The target is a DNA ligase, or possibly one domain of it, from an unclassified tailed phage (Caudoviricetes). The site is a largely helical surface with adjoining loops, and the binder is a nanobody.

Target sequence: MAQRTLFSRPSGPKVSKPIKRRPKVQLDREVLELINRRQRQILVHSNLYYRQNVNLITDAQYDRWSHQLYDLIQDHPKEFRKSAWYEAFRTFDGNTGMGLPYTDPWVEGTATHLLKISGGQPT

Starting nanobody: QVQLQESGGGLVQAGGSLRLSCAASGNISSILAMGWYRQAPGKEREFVAGISVGDTTYADSVKGRFTISRDNAKNTVYLQMNSLKPEDTAVYYCAAITDYDFGAYWGQGTQVTVSS

The two are predicted to dock like this:
């Protein structure tokens, strides 16, 4: 027997609202894509900055993306919860990437490849 | 997201020169870096040269002979290849990396053949 009442509870009320189901099909896919993209950008550029001592974007651009990502997370909790790096960004405050997992193997491999083609020098 | 079109390949004698071009179109504002790779028959594709906003890099085998440059008004990257050797014979691919997905975008390739 499947445990399908992930969140539909029978006594939900009189309700005839099934709810639920804010169903996943109600996600704004463009917002989810943007959250995922900003997460990747912040992680990769944090690796470049903290681990490789290289900047391929300006501090101002990094800060704009950080603040935008923070706002997206606050304004779109459903999409954020489905984002690829949800756990990493759950406590993100929009100000610094220092506590983020920018040493994750995918992040580091991606940053290193970008450095190779962009002409930067790894540490 | 990004389309790349190479041109300028051909046959040239050893010691000669050739200039490759790569024009980018599509979502070009997302490009972080562009460059050239090459693949000789029976070998893996290898890095040749790359360029970003403020820097260039070269594979050791081409340093001093090849120069990468960019015309931002035309969204085109060039590879000037001087002092060509038979070992430079390969299909040359233009590549771009975007901050959109950090994936590589590739052109179709252009053949460079250096004869003795």
């Amino acid at each position: 027997m499947a445990q399908r009442t992930l969140f539909s509870r029978p006594s939900g009320p009189k309700v005839s609202k099934p709810i639920k189901r804010r169903p996943k099909v109600q996600l704004d896919r463009e917002v989810l894509e943007l959250i995922n993209r900003r997460q990747r950008q912040i992680l990769v550029h944090s690796n470049l900055y903290y681990r490789q001592n290289v900047n391929l974007i300006t501090d101002a651009q990094y800060d704009r993306w950080s603040h935008q990502l923070y706002d997206l997370i606050q304004d779109h909790p459903k999409e954020f919860r489905k984002s690829a790096w949800y756990e990493a960004f759950r406590t993100f405050d929009g100000n610094t990437g220092m506590g983020l997992p920018y040493t994750d193997p995918w992040v580091e491999g991606t940053a290193t490849h970008l450095l190779k083609i962009s002409g930067g020098q790894p540490t | 997201q990004v389309q790349l079109q190479e041109s300028g390949g051909g046959l040239v004698q050893a010691g000669g020169s050739l200039r490759l071009s790569c024009a980018a179109s599509g979502n070009i504002s997302s490009i972080l870096a562009m460059g050239w790779y090459r693949q000789a028959p029976g070998k893996e594709r290898e890095f040749v040269a790359g360029i970003s906003v403020g820097d260039t890099t070269y594979a050791d085998s081409v340093k001093g002979r090849f120069t990468i440059s960019r015309d931002n008004a035309k969204n085109t990257v060039y590879l000037q290849m001087n002092s060509l050797k038979p070992e430079d014979t390969a299909v040359y691919y233009c590549a771009a990396i975007t901050d959109y997905d950090f994936g590589a975008y590739w052109g179709q390739g252009t053949q460079v053949t250096v004869s003795s």

All structures and binding effects here come from computation, and none has been measured. Residues are numbered sequentially along each chain, not by an antibody scheme. Every swap is in the nanobody, and each variant is built on the incumbent, the best design so far.

## Variant 1

Is L32N+A33P+T57I likely to gain or lose affinity? It is predicted to lose, and has no reliable pose. In the incumbent, CDR1's L32 rests on target L114 and A33 on target I117 and S118, while CDR2's T57 meets target G119. Polar asparagine may suit that hydrophobic patch poorly, and proline may strain the backbone.

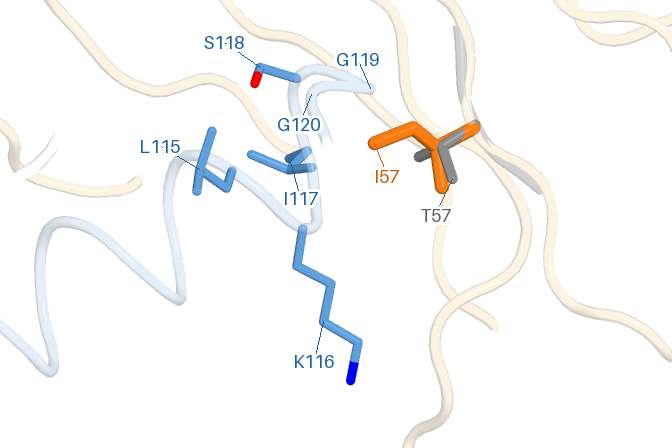
T57I overlaid on the earlier pose near target S118 and G119, with the old side chain gray, the new one orange and target residues blue. In every panel, a dashed line is a polar contact in that particular model; a bond that most other predictions lack is treated as absent in the text.

## Variant 2

Does L32W+I51T+Y100F help or harm binding? It harms predicted binding, leaving the pose uncertain. Tryptophan may crowd L32's place against target L114, and phenylalanine lacks the hydroxyl with which CDR3's Y100 can hydrogen-bond to target E33. CDR2's I51 bonds to target I117 through the backbone, so threonine's effect is harder to read.

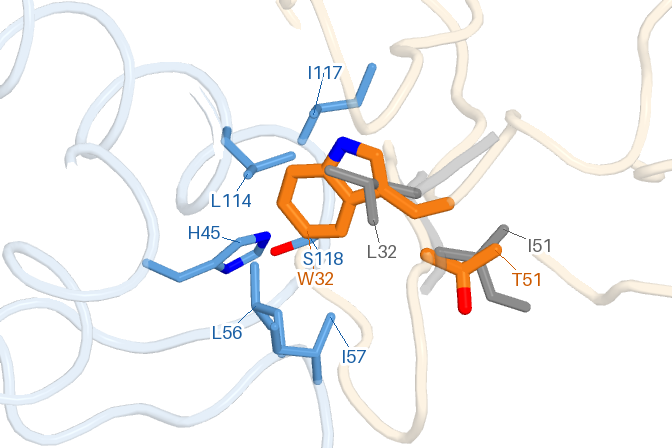
L32W and I51T overlaid on the earlier pose near target L114 and I117.

## Variant 3

Would G50A+D99F outperform the incumbent? No, it is expected to underperform, and cannot be placed with confidence. CDR2's G50 only grazes target I117, while CDR3's D99 lies against target W65 and bonds through its backbone to target Q41. Both swaps add bulk, perhaps more than fits.

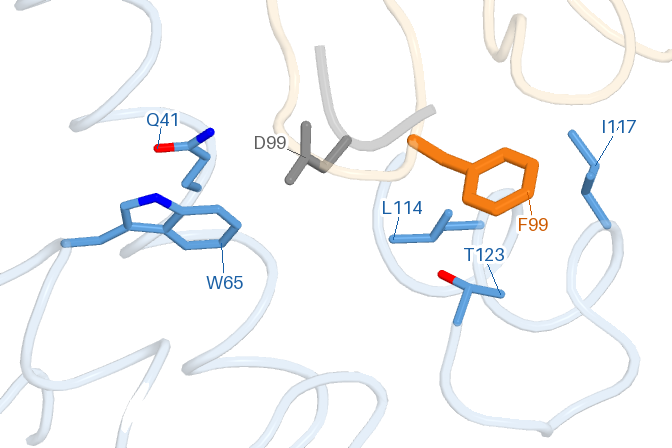
D99F with target Q41 and W65.

## Variant 4

Should S52L+D55Q raise or lower affinity? Probably neither, as predicted affinity holds. In CDR2, L52 trades serine's hydrogen bonds with target S118 for packing on target L56, and Q55 brushes target G120 where aspartate met G119. The backbone bond from binder I51 to target I117 also goes. New hydrophobic contact may offset the losses, but the incumbent stays.

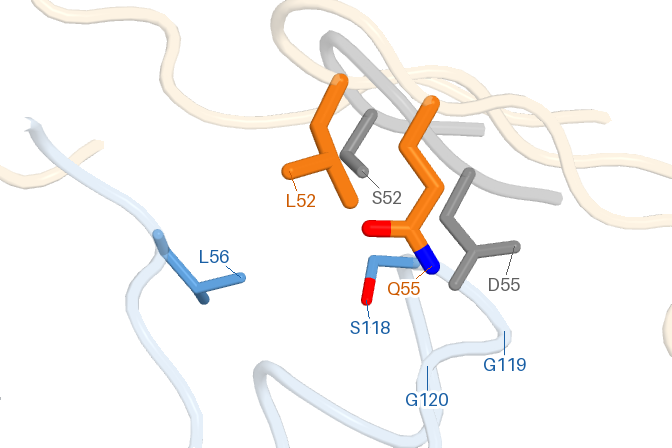
S52L and D55Q with target L56, S118 and G120.

## Variant 5

Is G35D+A95V+F102I a help or a hindrance? It is a predicted hindrance, with no dependable pose. Binder G35 and A95 sit at the edge of target I117, where a charge or extra bulk may be unwelcome. CDR3's F102 spreads across target R40, Q41, V44, T110 and L114, a surface that isoleucine might cover less well.

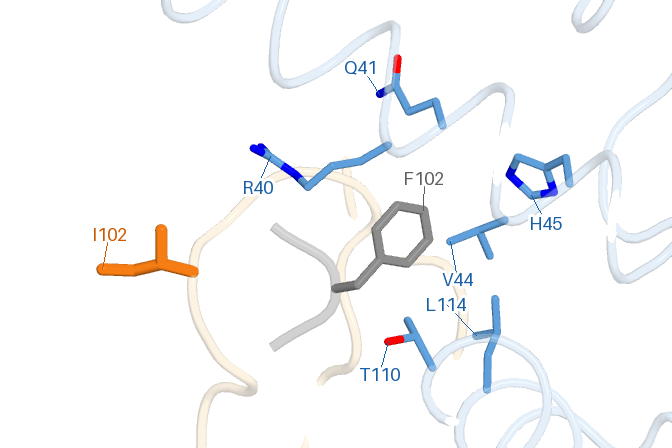
F102I overlaid on the earlier pose among target R40, V44, T110 and L114.

## Variant 6

Is it true that I51V+D55F would beat the incumbent? No, the two are predicted to tie. Binder F55 finds hydrophobic partners in target V54 and L56, in place of aspartate's contact with target G119. However, binder V51 loses the backbone bond to target I117, and binder A33 slips off that residue. The changes seem to cancel, and neither swap is kept.

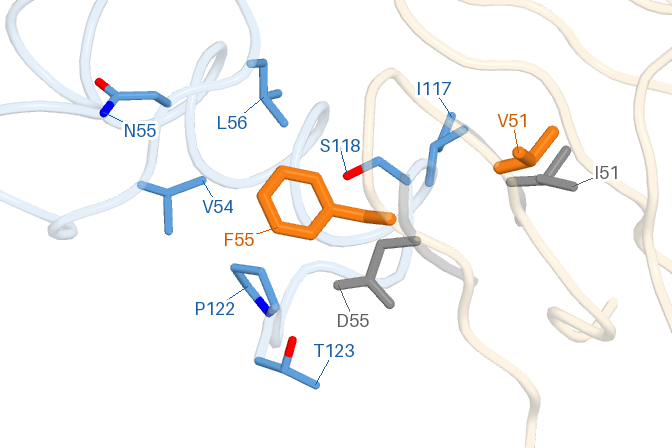
D55F and I51V with target V54, L56 and I117.

## Variant 7

Does A33V+A104S stand to gain or lose affinity? It gains by a large predicted margin and becomes the incumbent. Binder V33 keeps alanine's contacts with target I117 and S118 and also reaches L114. CDR3's S104 just touches target H113, while binder S52 loses its backbone-to-backbone bond with target S118. Valine filling a hydrophobic gap is a plausible explanation, though the swaps are not tested apart.

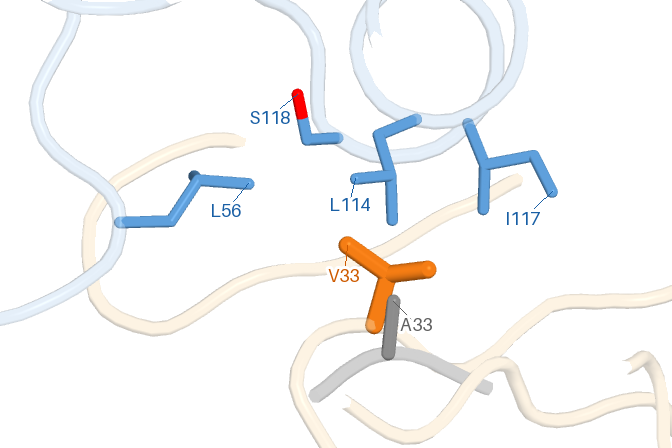
A33V with target L114, I117 and S118.

## Variant 8

Will L32K+S52T+F102E help or harm? It does severe predicted harm, and no convincing pose emerges. Binder L32, now against target H45 and L114, and F102, against target V44 and L114 among others, both become charged. Burying those charges would probably be costly. Threonine is a milder change to binder S52, beside target S118.

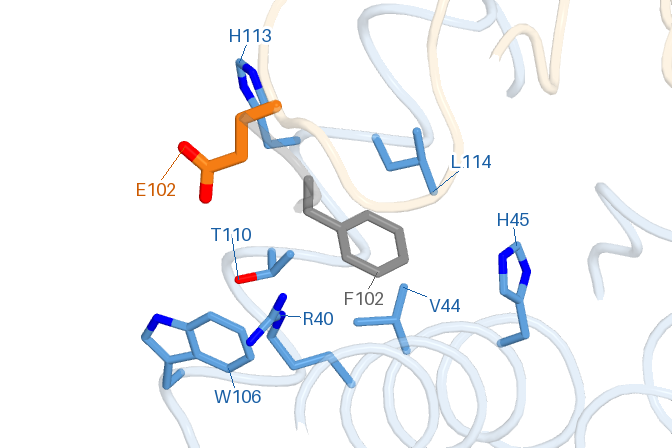
F102E with target R40, V44 and L114.

## Variant 9

Would G54T+T57N+Y100D outdo the incumbent? Yes, it is predicted to bind better, and it takes over with a shifted pose. In CDR2, T54 bonds to the backbone of target N55 and packs on target I57 and T58, where glycine had no lasting contact. Binder N57 moves its hydrogen bond from the backbone of target G119 to that of S118. Binder D100 gives up tyrosine's packing on target R37 but keeps the backbone bond to target R40.

Elsewhere, binder L32 and V33 reach target L56, Y37 bonds to the backbone of target K116, and S52 lets go of target S118. Small polar side chains appear to suit the exposed backbone here, though no one swap can take the credit.

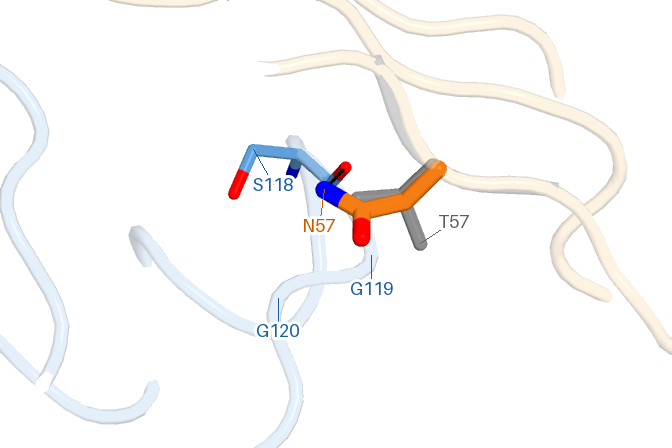
T57N near target S118 and G119, with the old binder overlaid on the new pose.

## Variant 10

Is affinity likely to rise or fall with L32V+I97L+D101E? It is predicted to fall sharply. The shorter binder V32 only skims target H45, L56 and L114, on which leucine packed. In CDR3, L97 keeps target L114 and I117 but loses H113, and E101 drops a faint contact with target R40. Binder V33 and A95 also leave target I117. Looser hydrophobic packing seems to outweigh new hydrogen bonds elsewhere.

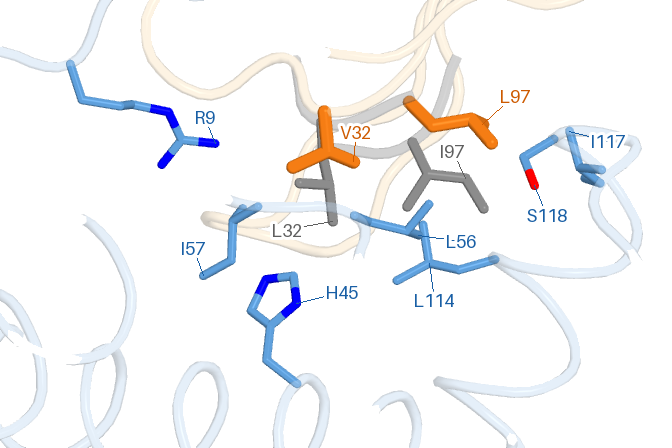
L32V and I97L with target H45, L56, L114 and I117.

## Variant 11

Does S52K+D99L improve or impair binding? It greatly impairs predicted binding, and the pose is unresolved. Binder S52 hardly touches target L56, but lysine brings length and charge near that hydrophobic residue. Leucine could still make binder D99's backbone bond to target Q41, so any cost there may come from lost polarity or a changed loop shape.

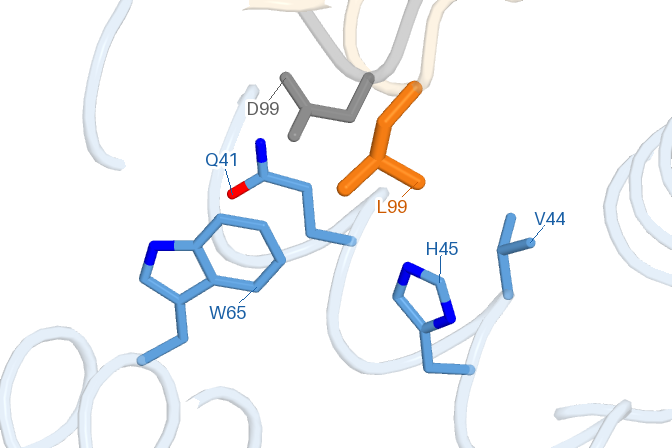
D99L overlaid on the earlier pose near target Q41 and W65.

## Variant 12

Can I97V+F102L surpass the incumbent? No, it is predicted to fall far short, with no trustworthy pose. Both swaps shrink CDR3's hydrophobic face: I97 lies on target H113, L114 and I117, and F102 spans target R40 to L114 across two helices. Leucine keeps the greasy character but may not replace a flat ring.

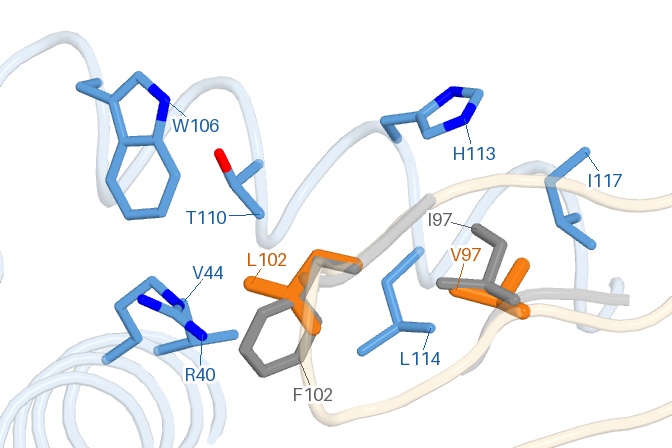
F102L and I97V with target V44, T110, L114 and I117.

## Variant 13

Would D100N+F102S strengthen or weaken affinity? Predicted affinity weakens greatly, and the model settles on no firm pose. Asparagine could retain binder D100's backbone bond to target R40, though it removes a negative charge near that arginine. Serine strips away binder F102's ring, probably the greater loss.

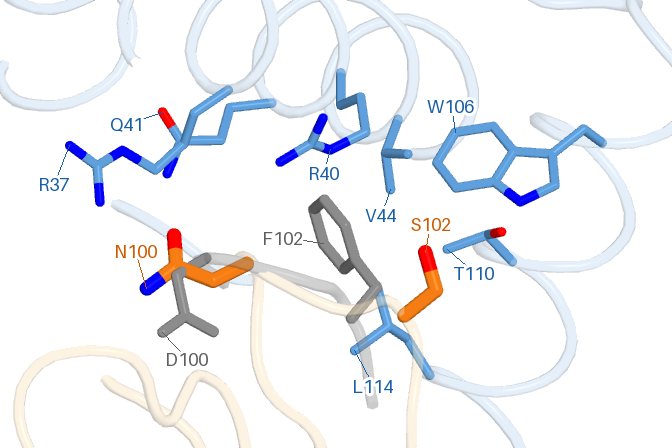
F102S and D100N overlaid on the earlier pose near target R40, V44 and L114.

## Variant 14

Is D99V+F102V good or bad for binding? It is very bad in the prediction, which yields no credible pose. Valine's branching may disturb the loop where binder D99 meets target Q41 and W65. It also seems too short to cover binder F102's surface on target V44, T110 and L114.

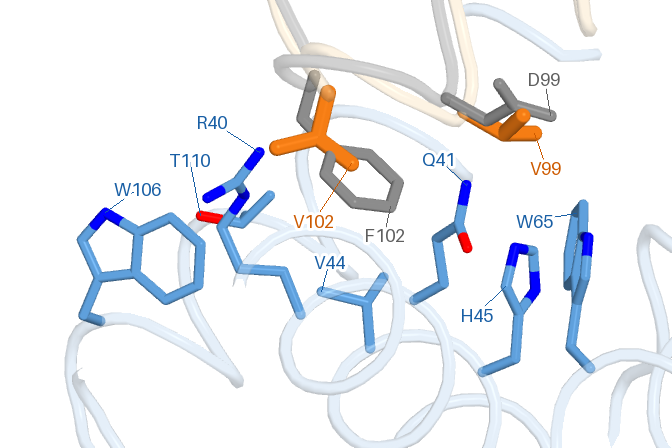
F102V and D99V with target Q41, V44, W65 and T110.

## Variant 15

Should V53S+I97V come out ahead of the incumbent? Yes, it is expected to bind better and becomes the new incumbent. CDR2's S53 hydrogen-bonds to the backbone of target L56, which valine only grazed. Binder V97 loses target H113 but holds L114 and I117. The new bond may explain the gain, and the tolerance of I97V here points to F102L as the trouble in variant 12.

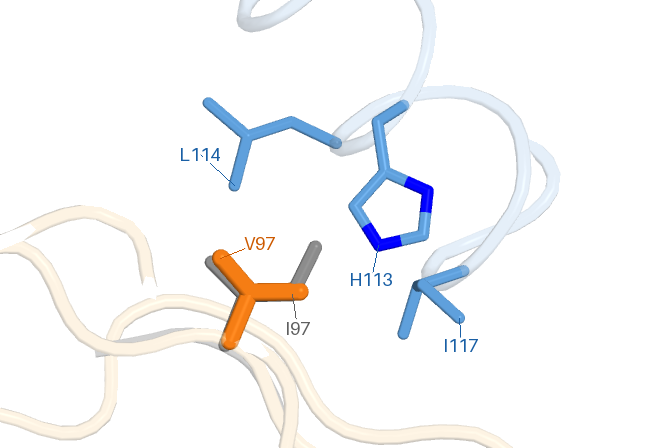
I97V with target H113, L114 and I117.

## Variant 16

Does M34V+D55G point to higher or lower affinity? Neither, as predicted affinity is about level and the incumbent remains. CDR1's V34 loses methionine's faint touch on target I117 and S118, and binder position 55 has no lasting contact before or after. Binder T54 adds packing on target N55 and L56, with no evident benefit.

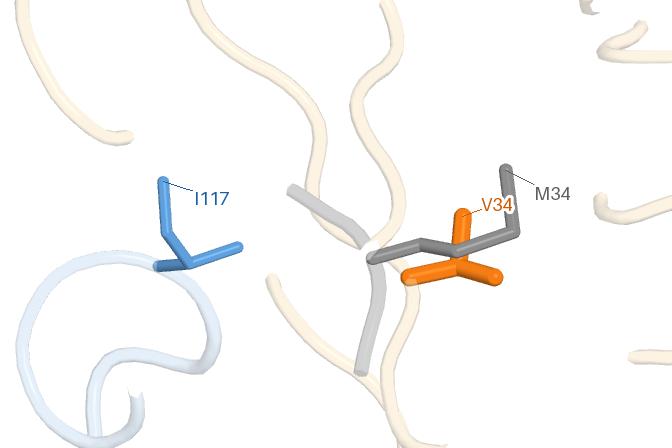
M34V with target I117.

## Variant 17

Does I28T+D99F aid or hurt binding? It badly hurts predicted binding and leaves no secure pose. CDR1's I28 has no stable contact with the target, so suspicion falls on replacing binder D99, whose backbone bonds to target Q41, with a bulky ring.

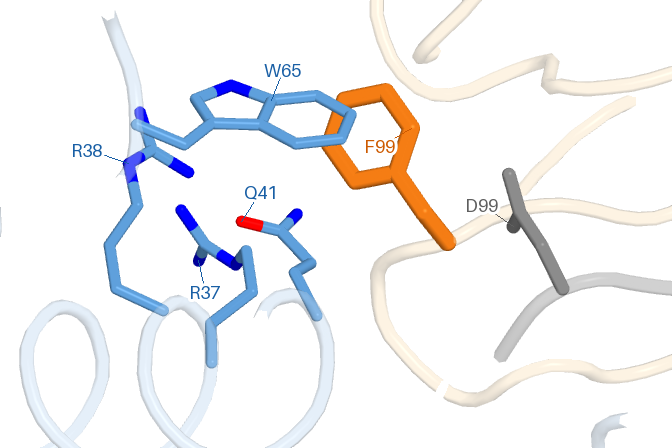
D99F with target R37, Q41 and W65.

## Variant 18

Would T98D+D99F+D101N bind better than the incumbent? No, it is predicted to bind far worse, in a shifted pose. Binder F99 packs on target L56, I57 and L114 and loses the bond to Q41, while binder L32 leaves target H45 and L114. Binder N101 packs on target R37 and bonds through its backbone to R40, and position 98 stays out of contact. The ring may be competing for the patch that CDR1 occupied.

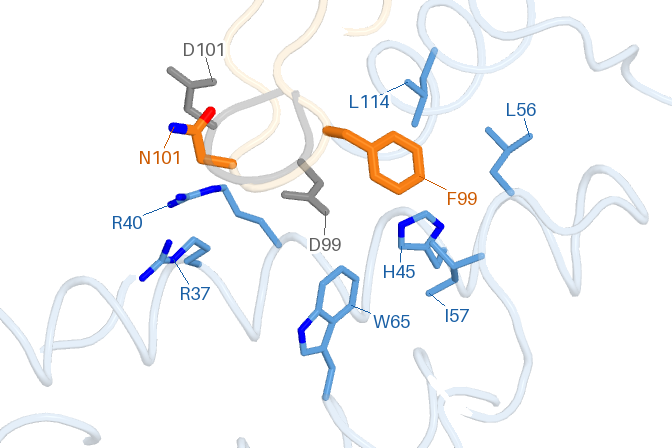
D99F and D101N with target R37, R40, L56 and L114.

## The resulting design

The best design overall is variant 15, carrying A33V+V53S+G54T+T57N+I97V+Y100D+A104S. It is predicted to bind far better than the starting nanobody, although its modelled interface is only moderately certain.

Final sequence: QVQLQESGGGLVQAGGSLRLSCAASGNISSILVMGWYRQAPGKEREFVAGISSTDTNYADSVKGRFTISRDNAKNTVYLQMNSLKPEDTAVYYCAAVTDDDFGSYWGQGTQVTVSS

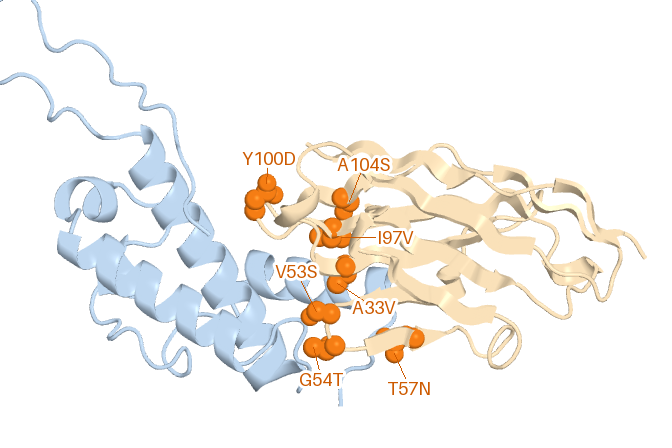
The final complex, with the target pale blue, the binder pale orange and side chains that differ from the start as orange spheres.

## What does this target want from a binder?

The predictions favor close hydrophobic packing around target L114 and I117, supplied by binder L32, V33, A95 and V97 with support from framework Y37 and W106. They favor phenylalanine at binder 102, covering target R40, Q41, V44, T110 and L114.

Around that core, they favor small polar side chains. Binder S53, T54 and N57 bond to the backbone of target L56, N55 and S118 respectively, and binder S104 bonds to target H113. Binder D99 and D100 reach target Q41 and R40 through their own backbones. Binder position 55 appears tolerant.

The swaps to avoid are replacements of binder L32 or F102 and hydrophobic residues in place of D99. Every variant containing one is predicted to bind worse, though each also carries other swaps, so these preferences are inferred from the recurring pattern.